A tyrosine on a helix of 50S ribosomal protein L13, from the Parcubacteria group, marked the site examined here. Around it lay a second tyrosine, aliphatic side chains and a pair of glutamates, with a strand and an arginine-bearing loop to one side. The binder was a nanobody.

Target sequence: MIKHEINAENMSMGRVASQATHYLRGKHLPSFNPRILPQVEVTISNIDKIKFTGQKYAKKVFYHYSGYHGGLKTRKLSELWEKEPKEVVRYCVYRMLPKNKSRDKIIRHLKIN

Starting nanobody: QVQLVETGGGLVQPGGSLKLSCAASGSIGFIFNMGWYRQAPGKQRELVATMFFSGSIKSEDSVKGRFTISRDNAKNTVYLQMNSLKPEDTAVYYCNARIIARDYYDYWGQGTQVTVSS

The predicted pose of the binder on its target:
């Protein structure tokens, strides 16, 4: 298992997720084979120090009361980040991975301290 | 456009077991997490256990070791196996799902009553 570490301090969420995805896919390796589950573990540290580019999460505010249809309430993505930061980072990586049978296995190689 | 349907509640003696089921139906987007909350009479709704898309679990300390959350992704269904039930577990149990599309949506079921009484 090849290990790679990413220090998220002063990195944007998008940059963190893009780098993690790159390494998790094993495309950086000369032995890369898309038919074989990549044997790369990625660890991300310091996600609490991720740099927000502008007010991106704050600007995606949807009002719970005014933005719903048929009684369904919507919630701000920034609320989800505040409540579940590790899972939001993991989600950002997950959606960048190819949508194939191995995606769920590859995401398990992602560790977040 | 998502409906959550709980089943499996009922009356059980202390020390007994129940298995709750919650099935999601409709135009289901990405399920970020899905799980269970409970509300006893006169109390606030509290988290029992929830499972994230990654398989990670978050649960209340008082139910750890007694309650086990599991899922069947093919059926968009989450289960709560409740063992060693106590009178203080008596509550209405609500299924909850946080679903992401362009934004995220917080869905709730109608609730199922669990009563633990001799």
């Amino acid at each position: 298992m090849i290990k790679h570490e990413i220090n998220a301090e002063n990195m944007s969420m998008g940059r963190v997720a893009s780098q993690a995805t790159h390494y998790l896919r094993g495309k950086h390796l000369p032995s890369f084979n898309p038919r074989i589950l990549p044997q790369v573990e990625v660890t991300i540290s310091n996600i609490d120090k991720i740099k927000f580019t502008g007010q991106k999460y704050a600007k995606k505010v949807f009002y719970h009361y005014s933005g719903y249809h048929g009684g369904l309430k919507t919630r701000k993505l920034s609320e989800l980040w505040e409540k579940e930061p590790k899972e939001v980072v993991r989600y950002c990586v997950y959606r960048m991975l190819p949508k194939n049978k191995s995606r769920d296995k590859i995401i398990r190689h992602l560790k977040i301290n | 456009q998502v409906q959550l349907v709980e089943t499996g509640g009922g009356l059980v003696q202390p020390g007994g077991s129940l298995k709750l089921s919650c099935a999601a139906s409709g135009s289901i987007g990405f399920i970020f997490n899905m799980g269970w909350y409970r509300q006893a009479p006169g109390k606030q709704r509290e988290l029992v256990a929830t499972m994230f898309f990654s398989g990670s679990i978050k649960s209340e300390d008082s139910v750890k070791g007694r309650f086990t959350i599991s899922r069947d992704n093919a059926k968009n269904t989450v289960y709560l196996q409740m063992n060693s039930l106590k009178p203080e577990d008596t509550a209405v149990y609500y299924c909850n799902a946080r679903i992401i599309a362009r934004d995220y949506y917080d869905y709730w079921g109608q609730g199922t009553q669990v009563t633990v009484s001799s």

No experimental measurements were used, and all structures and binding effects are computational predictions. Residues are numbered sequentially along each chain, without an antibody numbering scheme.

At the outset, the nanobody's CDR1 residues F30 and F32 and its CDR2 residue F53 lay against target Y91. CDR2 also engaged the target's E84 and E87, while CDR3 ran alongside its L72, T74 and R75. Each step mutated the incumbent, the best design up to that point, and was judged against it.

## Step 1: F32L+Y104L+D106E

The predicted effect of F32L+Y104L+D106E was a large reduction in target engagement. In the incumbent, F32 rested on target L80, E87, V88 and Y91, while in CDR3 Y104 covered target R75, L77 and L80, and D106 formed a salt bridge with R75. The variant could not be placed reliably, and the loss could not be traced to one mutation.

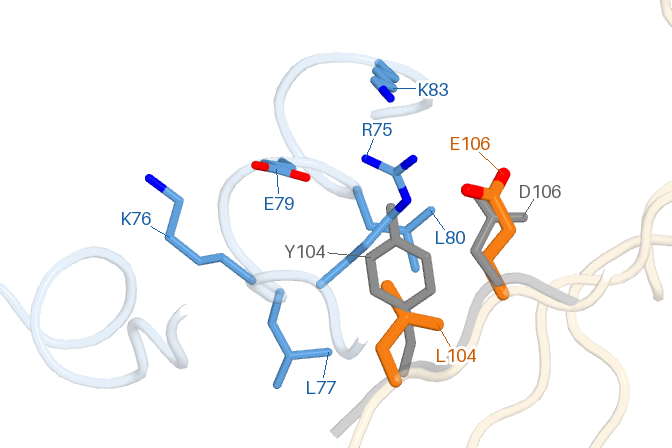
Y104L and D106E on the earlier pose near target R75, L77 and L80, with old side chains gray, new ones orange and target residues blue. Each close-up shows one of several predicted models, with close polar atoms joined by dashes; the description keeps to bonds found in a majority of the models.

## Step 2: D106E

D106E alone was predicted to disfavor complex formation. Glutamate kept the charge but added a methylene, and it left target R75 to form hydrogen bonds with H64 and Y65. The nanobody shifted, and its F32 and F53 lost touch with target Y91. The new polar contacts apparently did not repay what was given up.

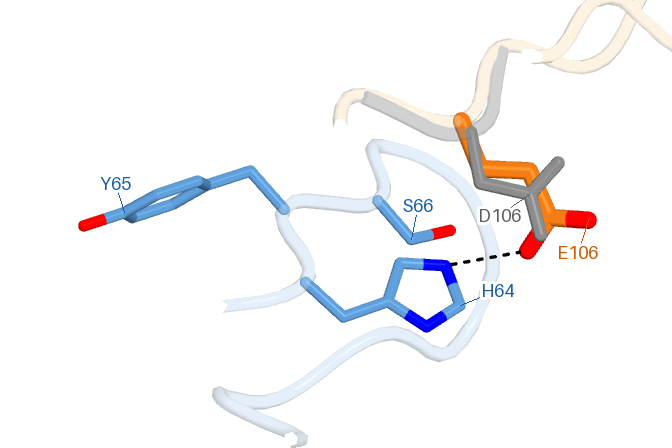
D106E near target H64, Y65 and S66, with the old binder laid onto the new pose.

## Step 3: F30W+S54G

The model suggested that F30W+S54G hindered recognition of the target. Tryptophan lay on target Y91 and Y94 as phenylalanine had. Glycine, lacking a hydroxyl, gave up the CDR2 serine's hydrogen bond to target E87 and its contact with R90. CDR3 also loosened from target T74 and R75. The missing hydroxyl was a plausible cause, though the larger ring could have contributed.

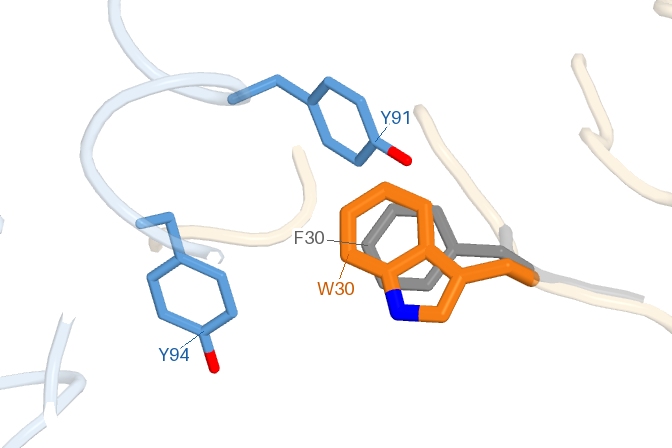
F30W beside target Y91 and Y94, with the old binder laid onto the new pose.

## Step 4: F30L+S54K+Y104T

With F30L+S54K+Y104T, predicted engagement fell far below the incumbent's, and no dependable pose emerged. The mutations removed the rings lying on the target's tyrosines and leucines, and put a long cation where serine had fitted between target E87 and R90. Any of these could have been responsible.

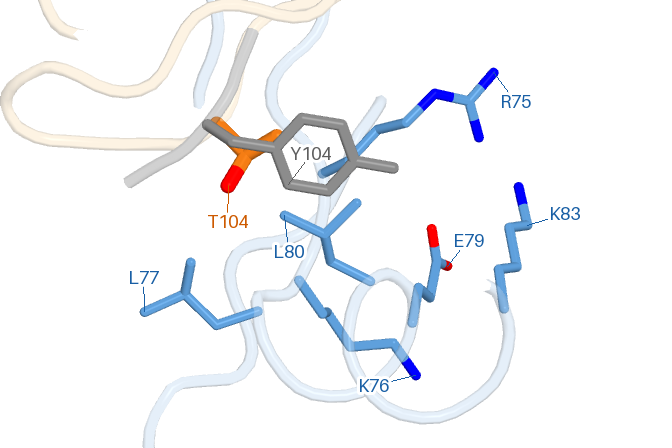
Y104T on the earlier pose near target R75, L77 and L80.

## Step 5: F32W+D106T

F32W+D106T likely disfavored complex formation in the model. W32 retained the phenylalanine's partners and added a hydrogen bond to target E84, but the nanobody's K58 lost its salt bridge to that glutamate. T106 traded target R75 for H64 and Y65, and the pose shifted, taking F53 off both target tyrosines. The resemblance to step 2 hinted that losing the aspartate encouraged the shift.

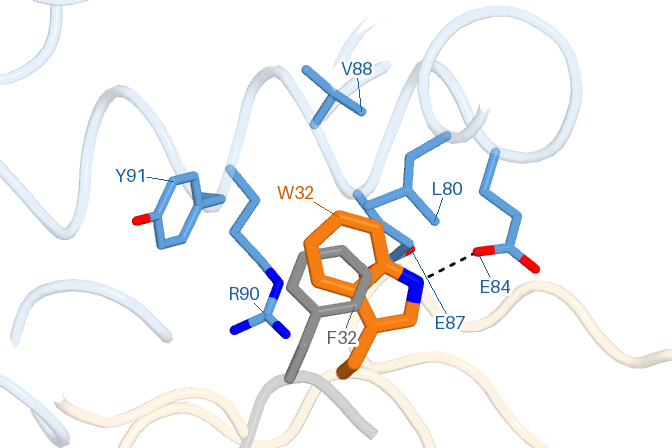
F32W among target L80, E84, E87, V88 and Y91.

## Step 6: F53R+K58Y+Y104L

The model suggested that F53R+K58Y+Y104L severely hindered recognition, leaving no credible pose. Arginine replaced a ring that had lain against target R90, Y91 and Y94, possibly setting like charges together. Tyrosine could not reproduce the salt bridge from K58 to target E84, and leucine removed a CDR3 ring. Their separate costs remained unknown.

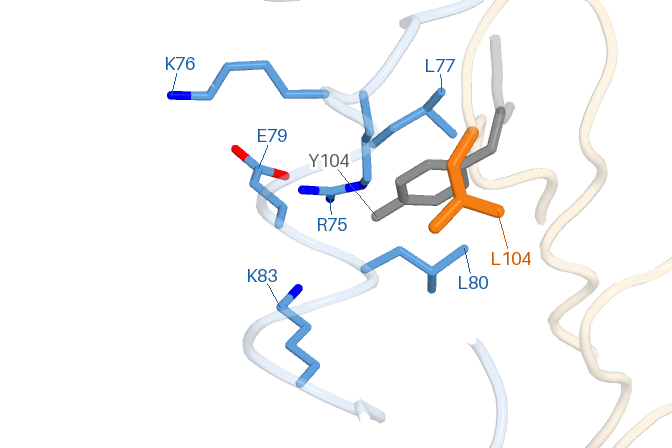
Y104L on the earlier pose near target R75, L77 and L80.

## Step 7: Y104A

Predicted engagement with Y104A was comparable to the incumbent's, and the starting design stayed in place. Alanine lost the ring's packing on target R75, L77 and L80 but kept the main-chain hydrogen bond to R75. The backbone therefore seemed to matter more here than the side chain, and loss of this ring alone was an unlikely explanation for the earlier setbacks.

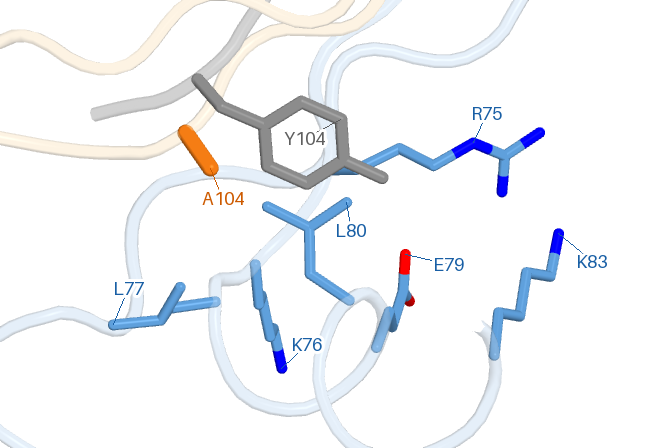
Y104A near target R75, L77 and L80.

## Step 8: F30Y

F30Y was predicted to favor complex formation, and the variant became the incumbent. Tyrosine packed on target Y91 and Y94, just as phenylalanine had. The pose shifted so that the nanobody's K58 lay against target E84, while F32 and F53 left Y91 and D106 stopped packing on R75. No hydrogen bond appeared for the added hydroxyl, and the contacts did not clearly explain the gain.

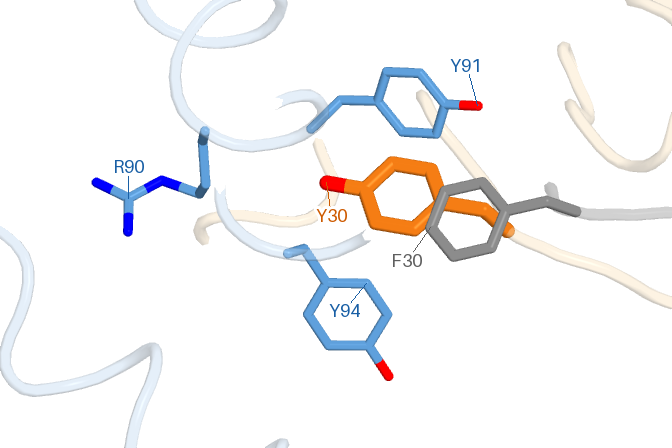
F30Y beside target R90, Y91 and Y94.

## Step 9: I100M+Y104P

The model suggested that I100M+Y104P enhanced recognition, and both CDR3 mutations were carried forward. Methionine took over the isoleucine's contact with target Y91. Proline made no persistent contact, whereas Y104 had still touched target R75. An unbranched side chain may have settled more easily on Y91, or proline may have stiffened the loop, but neither was tested alone.

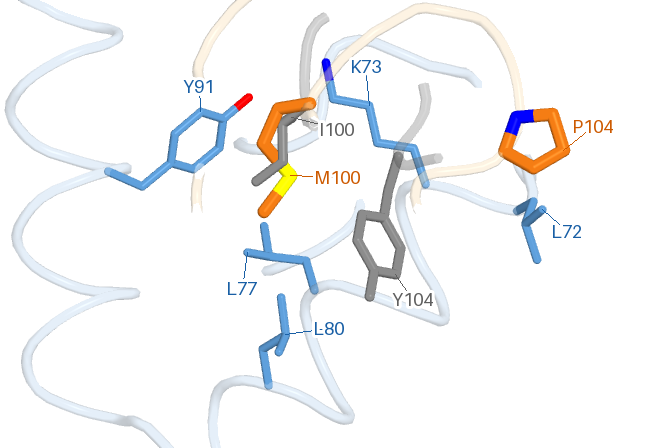
I100M and Y104P near target L77, L80 and Y91, with the old binder laid onto the new pose.

## Step 10: S54R

S54R sharply reduced predicted engagement, and no reliable pose was found. Serine had donated a hydrogen bond to target E87 while lying against R90. Arginine might seem a natural partner for a glutamate, but here it probably brought too much bulk and positive charge next to R90. The earlier glycine and lysine variants were also consistent with a preference for a small hydrogen-bond donor.

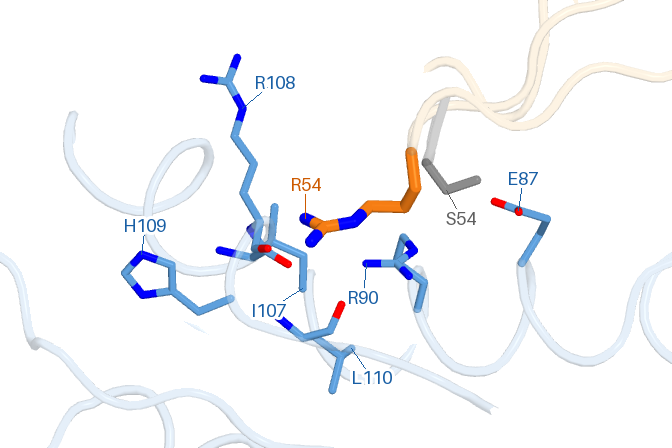
S54R on the earlier pose near target E87, R90 and R108.

## Step 11: F32E+Y105E

F32E+Y105E was predicted to disfavor complex formation strongly, and the complex could not be modelled with confidence. F32 had occupied a patch formed by target L80, V88, E84 and E87, where a carboxylate would face both nonpolar surface and like charges. Y105E also removed a CDR3 ring from target K73, so the loss could have been shared.

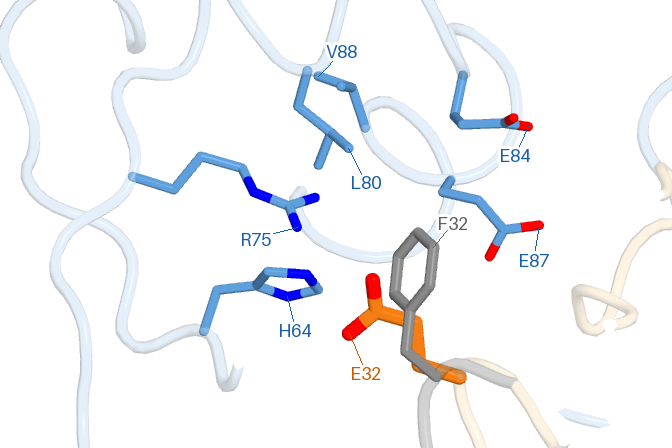
F32E near target L80, E84, E87 and V88.

## Step 12: F32I

The model suggested that F32I alone severely hindered recognition, again without a trustworthy pose. Isoleucine preserved the hydrophobic character of the position, so hydrophobicity was evidently not enough. A flat phenyl ring probably spanned target L80, V88 and the stems of E84 and E87 in a way that a shorter, branched side chain could not.

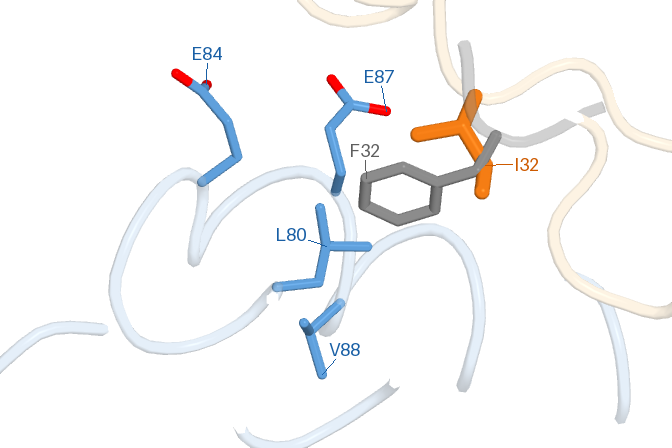
F32I near target L80, E84, E87 and V88.

## Step 13: F53N+K58R+D103R

Predicted engagement with F53N+K58R+D103R matched the incumbent's, and the mutations were not adopted. N53 exchanged the ring's packing on target Y94 and I107 for a hydrogen bond to R90. R58 kept the salt bridge to target E84, and in CDR3 R103 grazed target H64 and S66, where aspartate had made no lasting contact. The nanobody's S54 added a backbone hydrogen bond to target E87 and M100 reached L80, without net benefit.

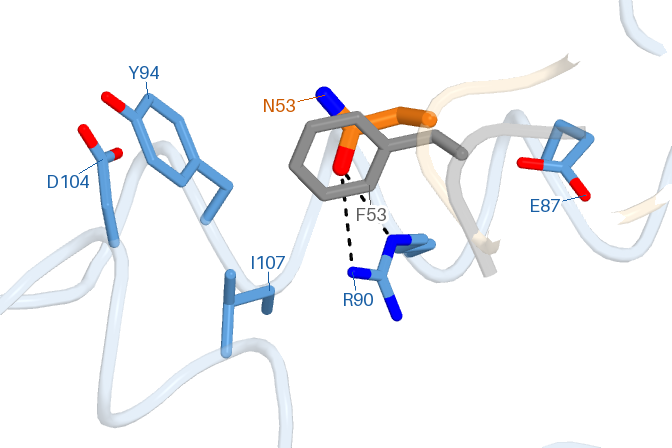
F53N near target R90, Y94 and I107.

## Step 14: Y30I+R102V+Y105W

Y30I+R102V+Y105W was computed to disfavor complex formation by a wide margin. I30 touched target Y91 but no longer Y94. In CDR3, the previously unengaged position 102 gained a backbone hydrogen bond to target K76, and W105 moved from K73 to K76 and L80. The pose shifted, pulling F32 away from target E84 and V88. The new CDR3 contacts may thus have come at the expense of CDR1.

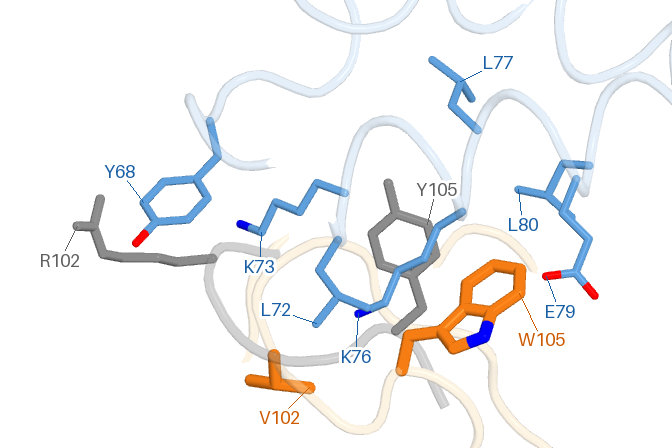
R102V and Y105W near target K73, K76 and L80.

## Step 15: K58R+D103R

The model suggested that K58R+D103R left recognition essentially unchanged, and the incumbent stood. R58 again paired with target E84, R103 now rested on T74, and the extra S54 and M100 contacts of step 13 recurred. Since that step differed only by F53N and fared similarly, the ring at position 53 appeared replaceable in this background.

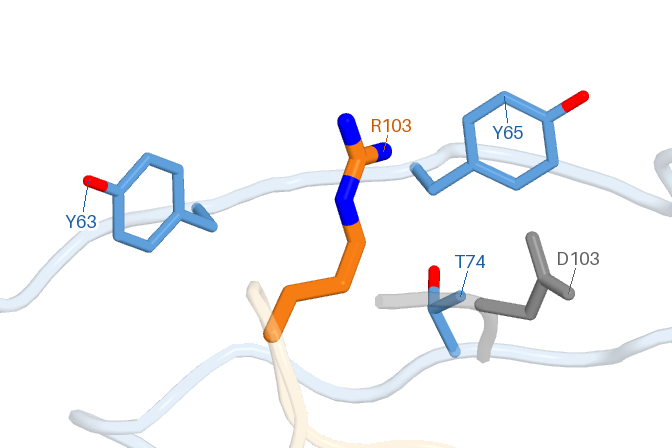
D103R near target Y63, Y65 and T74, with the old binder laid onto the new pose.

## Step 16: K58R+R98T+D103R

K58R+R98T+D103R improved predicted engagement, and all three mutations entered the incumbent. In CDR3, R98 had packed on target L80, whereas threonine formed a hydrogen bond with R75. R58 held target E84, R103 lay on H69 and T74, and the nanobody's S56 joined S54 in bonding to E87, while M100 again reached L80.

Comparison with step 15 credited the gain to R98T, at least alongside the two new arginines. R98 had started close to target K83, so a short, neutral side chain may have relieved repulsion in this basic region as well as supplying a partner for R75.

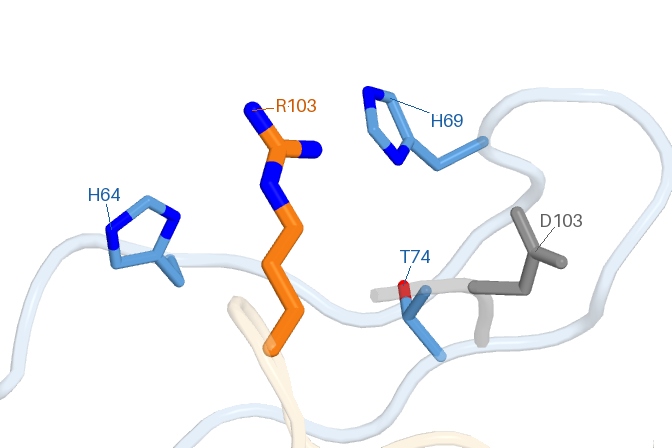
D103R near target H64, H69 and T74, with the old binder laid onto the new pose.

## Step 17: F32M+Y107M

F32M+Y107M was predicted to disfavor complex formation markedly. Methionine at 32 kept only target E87, losing L80, E84 and V88. In CDR3, M107 packed on target L72, which tyrosine had merely brushed, and D106 regained its salt bridge to R75. However, hydrogen bonds from CDR2 to target E87 were lost, and R103 left H69. The vacated F32 patch was the likelier cause, given step 12.

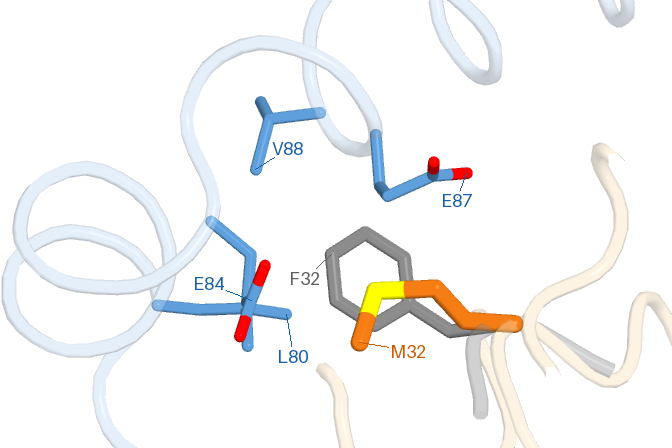
F32M near target L80, E84, E87 and V88.

## Step 18: M100Y+A101F

The model suggested that M100Y+A101F greatly hindered recognition. Methionine had bridged target L80 and Y91, but tyrosine reached only Y91. Alanine had lightly touched Y91, and phenylalanine found no steady partner. Adjacent rings may have been too bulky for this part of CDR3, although the small change in contacts hardly explained so large a loss.

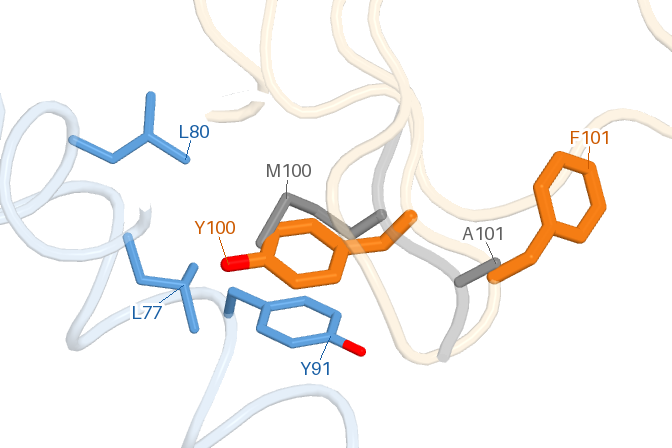
M100Y and A101F near target L77, L80 and Y91.

## Step 19: F32P+F52Y+S56K

F32P+F52Y+S56K lowered predicted engagement drastically and gave no convincing pose. Proline removed the ring from the patch at target L80 and V88. In CDR2, tyrosine added a hydroxyl to a ring lying on target E84 and E87, and lysine replaced a serine bonded to E87. Losing F32 could have sufficed, so little was learned about the other two mutations.

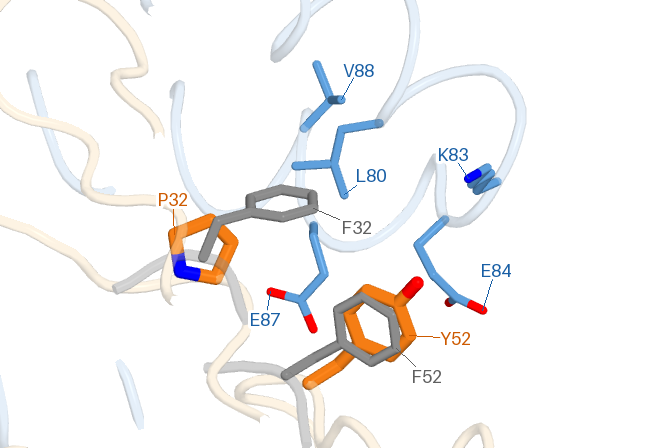
F32P and F52Y on the earlier pose near target L80, E84, E87 and V88.

## What the target wanted

The best design was that of step 16, carrying F30Y+K58R+R98T+I100M+D103R+Y104P. It was predicted to bind far better than the starting nanobody, with a confidently modelled interface.

Final nanobody: QVQLVETGGGLVQPGGSLKLSCAASGSIGYIFNMGWYRQAPGKQRELVATMFFSGSIRSEDSVKGRFTISRDNAKNTVYLQMNSLKPEDTAVYYCNATIMARRPYDYWGQGTQVTVSS

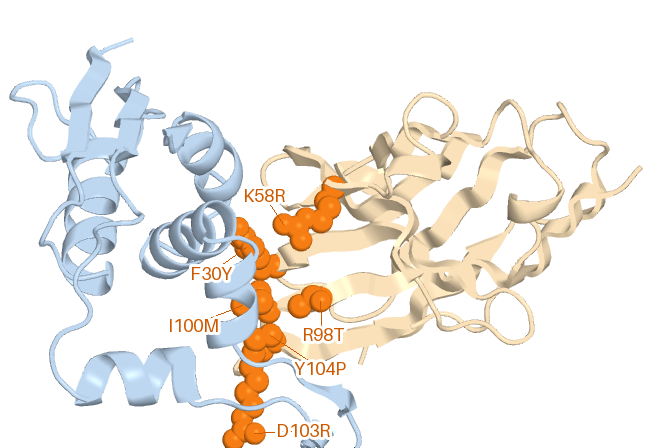
The whole final complex, with the target pale blue, the nanobody pale orange and side chains that differ from the start as orange spheres.

On the target's helical face, the predictions favored tyrosine at nanobody position 30 against Y91 and Y94, and phenylalanine at 32 across L80, E84, E87 and V88. Every variant that replaced F32 fared worse, although only isoleucine was tried alone. Methionine at 100 linked target L80 and Y91, while position 53 accepted either a ring or an asparagine.

At the target's glutamates, the predictions favored small hydroxyl side chains at nanobody positions 54 and 56 for E87, and lysine or arginine at 58 for E84, with F52 lying across both acids.

Along the target's strand and loop, they favored threonine at 98 for R75, in company with R58 and R103, and retention of aspartate at 106. Much of this edge was held by main chain: in the final model, P104 and D106 made backbone hydrogen bonds to target R75 and K73, respectively, while Y105 bonded to H69 and covered L72 and T74. Position 104 needed no aromatic ring.

The predictions argued against aliphatic or acidic replacements for F32, a long cation at 54, paired rings at 100 and 101, and new contacts won by pulling the nanobody off the helical face.